User: The target is the 16S rRNA methyltransferase RsmG from Rhodoligotrophos.

Target sequence: MTARPDFSHPEVVAEQFGVSRESMARLQRYVDVLIRWNRSINLIGASTAEHIWQRHIADSLQLRRFLDTEQSLVDLGSGAGFPGLALALAFPEGSPAFAHLIESNRKKAAFLANAIRMTDAPAGVIPKRIEEVDVTALVPQPAVAVARALAPLARLLQLAQGFLGAGLGAVFLKGQDVESELTEAAKSWRIDADVYPSLVDASGRILVIRQAVHRN

Starting binder sequence: MLTIEEKEKIAERILEEVKKAKDLEEIKKFALEYFELADPDHPEDKEEFLEFLEDYKDEEEFREDMEAQLETMLKYLRYRRRYYEKKRR

Co-folded model of the target and the binder:
């Protein structure tokens, strides 16, 4: 068993995930804004707030290995901006990619707008419910949906139906129960996907969906 | 139904009015105009939005947050307008 890198150190995060110095500076500003806002509203759990680089930033950035950083993404229920805003801040210089951050909670949407402003992130906030977003209205058009810890897989697939039906893939951060969730979802869905271990959290899993189609 | 260009102009006006607003009540008035522009299909969410606005006690904090929301919305509308203008060419 190989020891995990110590992602509490931003320089380890930068080296592991190939993040430029400029992007790391933007990520640090994002972390600073997040800490200030978390004092007033519950954006991240208190137990993880002391470990933001490991528990949130690295946890988000590990998805880059499954993503095309030249292609736009949509984040389903972005919350504090994980994973979508963190990913956007790490897009390579000159990339045309854009992150659409869907978040219906008004306090969280206000935080996201503030974080985007303070970091000049290539991202925007959509203050709507996920199932109500018209994928054809998203410009630039996303190629992939991302999400963290939003719902059990079957429910998440229902919420993502419009995106999956438009041909998007998906990359979801899940827990150790992902295999049983896949079995349950397979009752209503035909799923073409793979599961990968998290590089950050031993109990974490990454679900990479190439296609999911609802059974009639 | 408002076009992208019409929404952009309204958002620009609201942003300028928020910058000039003299007190919390004026900012709140323009925040409501922002809500109607951002989420016209869900008027039932207005009460939740009003509750969110009641959390603001500091005028400058409120102004800055509303500016950020409007600037982010304008960025998105401008991306959309430029995209469709290029498509028509």

Expert: All structures and binding changes here are a computational model's predictions, not observations.

User: The first step is D65S. Binder Asp65 rests against target Trp37 and hydrogen-bonds to Asn114. Is this an improvement?

Expert: Yes, a predicted improvement, and it becomes the working design. Serine still touches Trp37 but loses the hydrogen bond, and binder Lys75 and Tyr76 lose contacts too. The contacts don't explain the gain.

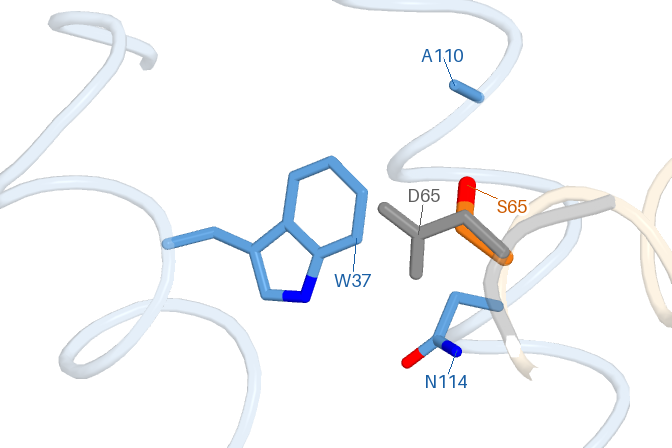
D65S near target Trp37 and Asn114, with the old side chain gray, the new one orange and target residues blue. These views use one predicted model apiece and draw its polar contacts as dashes; only those that persist from model to model count as bonds in the text.

User: Next come E61W, Y76N and R80I. Binder Glu61 pairs with target Arg36, Tyr76 hydrogen-bonds to His100 and the Gly124 backbone, and Arg80 touches Ala137. How does this variant compare?

Expert: It is predicted to bind more weakly, with no reliable placement on the target. Losing tyrosine's ring and reach may matter, but the mutations can't be separated.

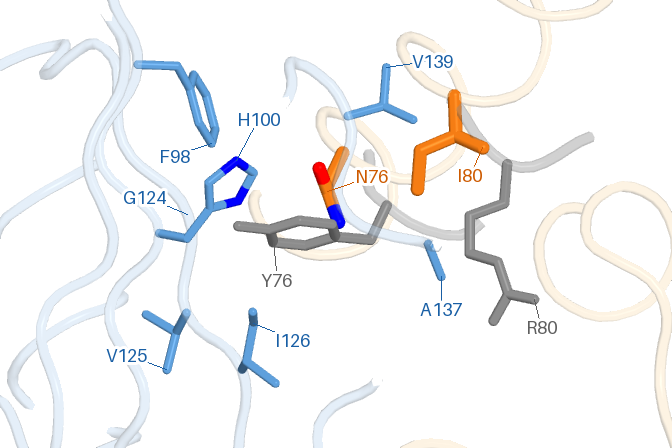
Y76N and R80I with target His100, Gly124, Ile126 and Ala137.

User: Binder Tyr34 grazes target Pro127, and Asp39 forms a salt bridge with Arg106. With Y34R and D39N, is binding up, down or flat?

Expert: Sharply down in the prediction, and the binding position is uncertain. Removing negative charge and adding positive charge probably suits this arginine-rich surface poorly.

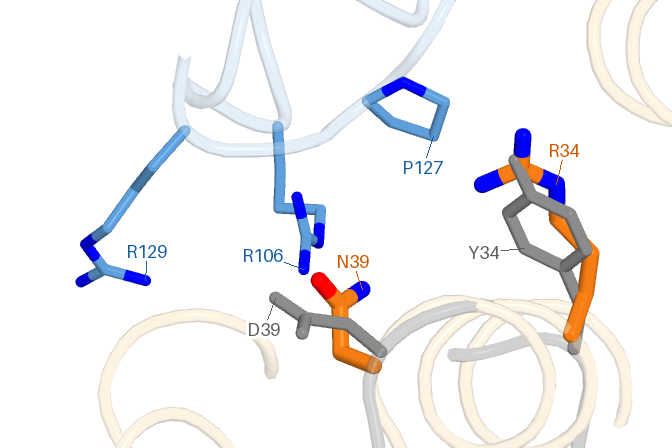
Y34R and D39N overlaid on the working design's pose, near target Arg106 and Pro127.

User: In a binder loop, His42 contacts and hydrogen-bonds to target Arg129 and Glu132. Does H42V help?

Expert: No, it is a predicted regression. Valine only brushes Arg129, and its side chain cannot hydrogen-bond, which likely explains the loss.

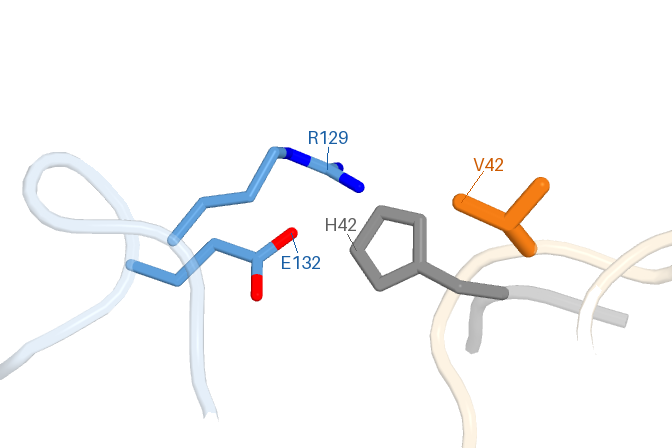
H42V beside target Arg129 and Glu132.

User: How about H42A with Y76F? Binder His42 has those same partners, while Tyr76 lies against target His100, Gly124 and Ile126.

Expert: Modelled binding is much weaker, and no clear arrangement emerges. Both mutations remove hydrogen-bonding groups, so either could contribute.

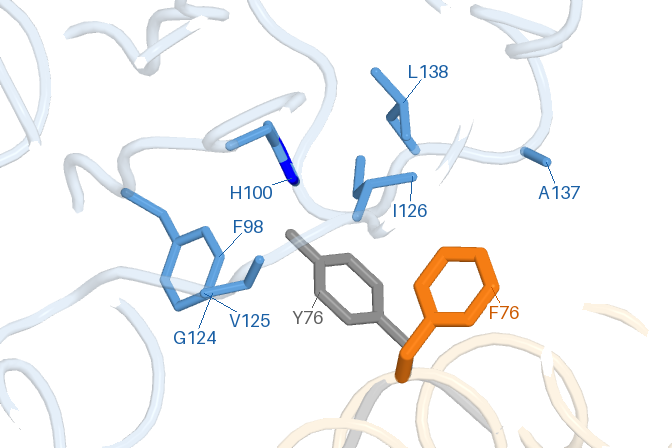
Y76F superimposed on the working design's pose, with target His100, Gly124 and Ile126.

User: Binder Glu61 pairs with target Arg36, and Thr72 sits against Gly124 and Val125. Which way do E61V and T72N move binding?

Expert: Strongly up, as computed, and both enter the working design. Val61 makes no lasting target contact, while Asn72 hydrogen-bonds to the backbone of target Val125. Binder Tyr76 and Tyr79 also gain contact with target Phe98. The amide may anchor the helix to the target's strand, though this step doesn't isolate it.

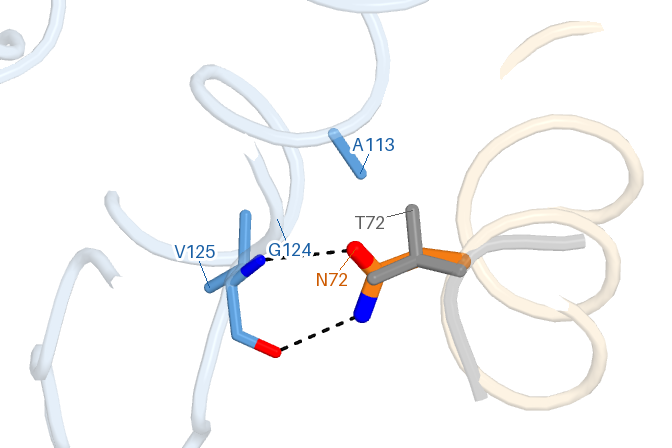
T72N beside target Gly124 and Val125.

User: Binder Glu64 lightly touches target Asn114 and Arg117, and Tyr79 covers Phe98, Val139 and Pro140. Are E64R and Y79I an improvement?

Expert: No, a large predicted regression, without a dependable pose. Arg64 might repel target Arg117, or isoleucine's branching near the backbone might fit poorly.

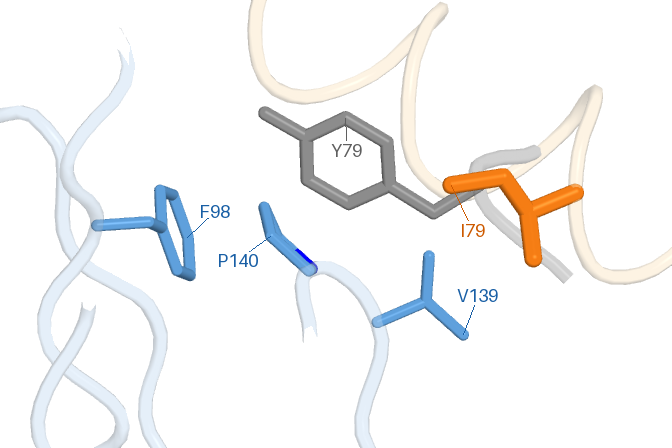
Y79I with target Phe98, Val139 and Pro140.

User: Binder Asn72 holds the backbone of target Val125. How does N72V compare?

Expert: It is expected to bind far more weakly. Valine instead touches target Ala113 and Ile116, and the backbone hydrogen bond disappears. Binder Lys75 and Tyr76 also lose their bonds to target Ala123 and His100, respectively. This suggests that the amide helps position its neighbors.

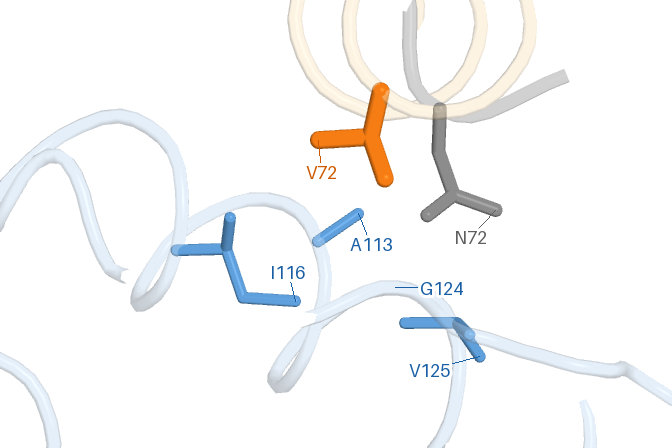
N72V among target Ala113, Ile116 and Val125.

User: Binder Glu71 pairs with target Arg117, Tyr76 nestles among Phe98, His100, Gly124 and Ile126, and Tyr83 touches Val139. Up, down or flat for E71K, Y76W and Y83Q?

Expert: Far down in the model, which cannot place the binder with confidence. Charge reversal beside target Arg117 and crowding by tryptophan are both plausible causes.

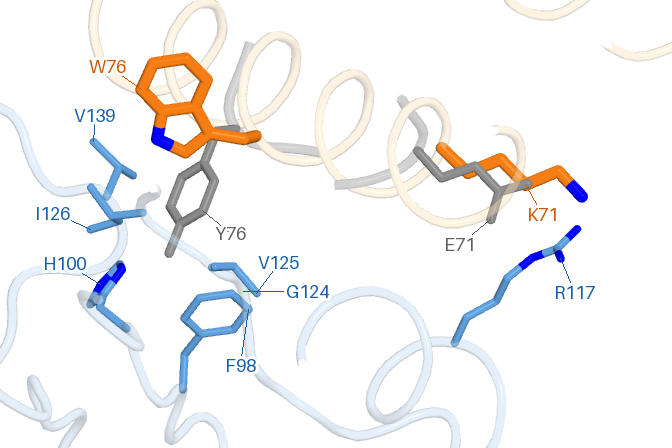
E71K and Y76W laid over the working design's pose, near target His100, Arg117 and Ile126.

User: Binder Phe49 leans on target Arg106, Ala68 sits against Ala113, Asn114 and Arg117, and Tyr76 keeps its usual partners. Do F49L, A68N and Y76N improve things?

Expert: No, predicted binding falls steeply and the pose is unresolved. Asparagine may be too large at 68 or too short at 76, but no one mutation can be blamed.

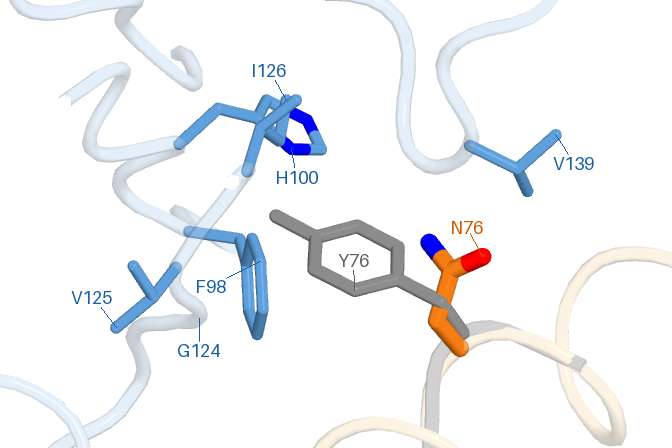
Y76N overlaid on the working design's pose, with target Phe98, His100 and Ile126.

User: From those same contacts of binder Phe49 and Ala68, what do F49W and A68W do?

Expert: Computed binding is much weaker. Trp49 stays on target Arg106, while Trp68 leaves Ala113 and reaches Met118. Binder Asp45 and Glu67 lose their salt bridges to target Arg106 and Arg117, respectively, perhaps because the added bulk shifts the helices.

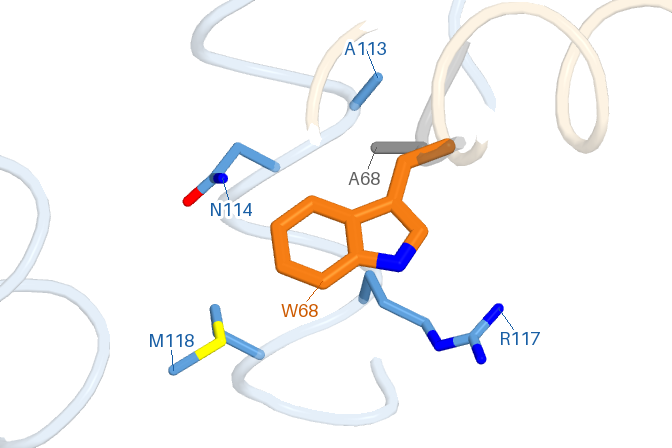
A68W with target Ala113, Asn114, Arg117 and Met118.

User: Binder Gln69 rests on target Ala110. Does Q69N send binding up or down?

Expert: Down, by a large predicted margin. Asparagine only skims target Ala110 and Ala113. It keeps the amide but is one carbon shorter, so reach probably matters.

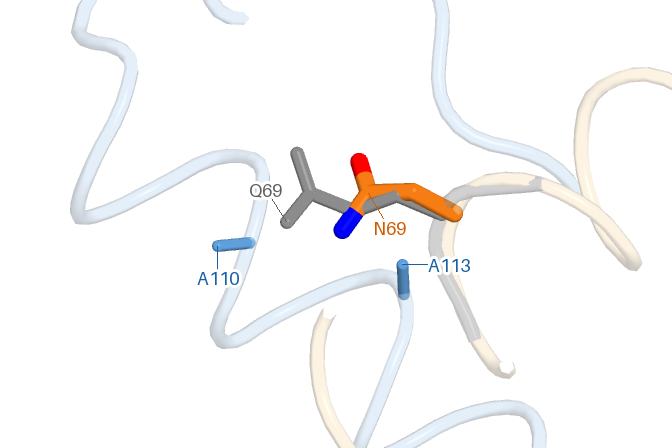
Q69N near target Ala110 and Ala113.

User: Binder Asp39 and Glu71 pair with target Arg106 and Arg117, respectively, and Tyr76 bonds to His100 and Gly124. Is D39R with E71P and Y76F better?

Expert: No, it is predicted to be far worse, with no trustworthy pose. Arginine could repel target Arg106, proline could disrupt the helix, and phenylalanine lacks the hydroxyl.

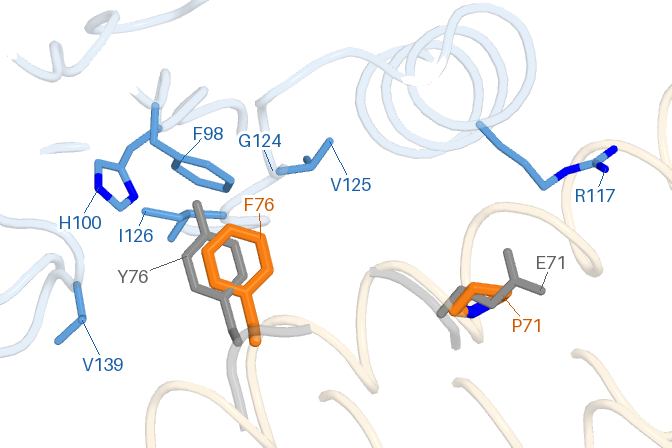
E71P and Y76F with target Arg117, His100 and Gly124.

User: Binder Glu67 lies against target Arg117 in a salt bridge. How does E67M compare?

Expert: Modelled binding is about the same, so the working design keeps glutamate. Methionine hardly touches Arg117. The bridge seems dispensable, perhaps because binder Glu71 also pairs with that arginine.

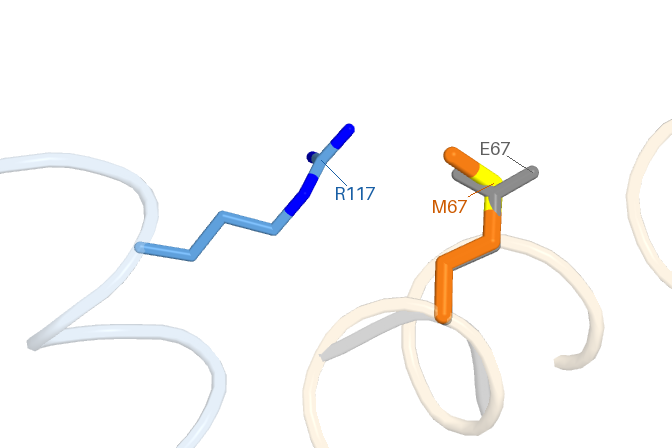
E67M beside target Arg117.

User: Binder Phe52 touches target Arg106, Lys107 and Ala110, Glu64 grazes Asn114 and Arg117, and Tyr79 covers Phe98, Val139 and Pro140. Up, down or flat for F52Q, E64M and Y79L?

Expert: Up in the prediction, and all three are kept. Gln52 retains target Lys107, Met64 makes only glancing contacts, and Leu79 holds Phe98 and Val139. Binder Asp45 now nestles against target Arg106, and Tyr76 adds Val125. Leucine plausibly suits its nonpolar patch, but the gain belongs to the set.

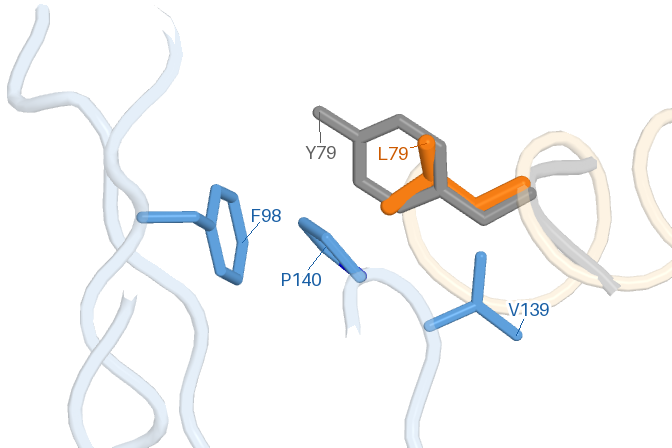
Y79L with target Phe98, Val139 and Pro140.

User: Which design is best overall, and what does this target want?

Expert: The best carries F52Q, E61V, E64M, D65S, T72N and Y79L. It is predicted to bind far better than the start, with a confidently modelled interface.

Final sequence: MLTIEEKEKIAERILEEVKKAKDLEEIKKFALEYFELADPDHPEDKEEFLEQLEDYKDEEVFRMSMEAQLENMLKYLRLRRRYYEKKRR

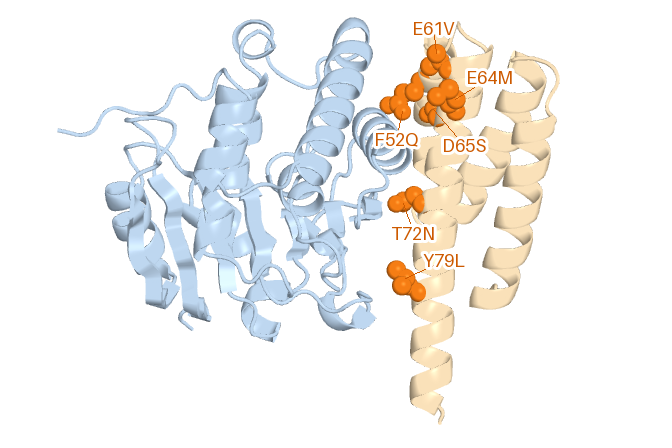
The final complex, with the target pale blue, the binder pale orange and side chains that differ from the start as orange spheres.

The predictions favor a binder whose fourth helix carries much of the interface. Single mutations support Asn72 for bonding to the target's Val125 backbone, the longer Gln69 over asparagine against Ala110, and serine over aspartate at 65. They also favor the loop's hydrogen-bonding His42 over valine, opposite target Glu132.

Binder Tyr76 appears to need both ring and hydroxyl near target His100 and Gly124, and Ala68 appears best kept small, though neither is changed alone. Nonpolar surface from binder Leu79 and Tyr83 suits target Val139, with Leu79 also covering Phe98.

Acidic binder residues complement the target's positive charges: Asp39 and Asp45 at Arg106, Asp55 at Lys107, and Glu71 at Arg117, with Glu67 replaceable. The predictions argue against positive charge facing those arginines, bulk at 68, and stripping the polar groups from 42, 72 or 76.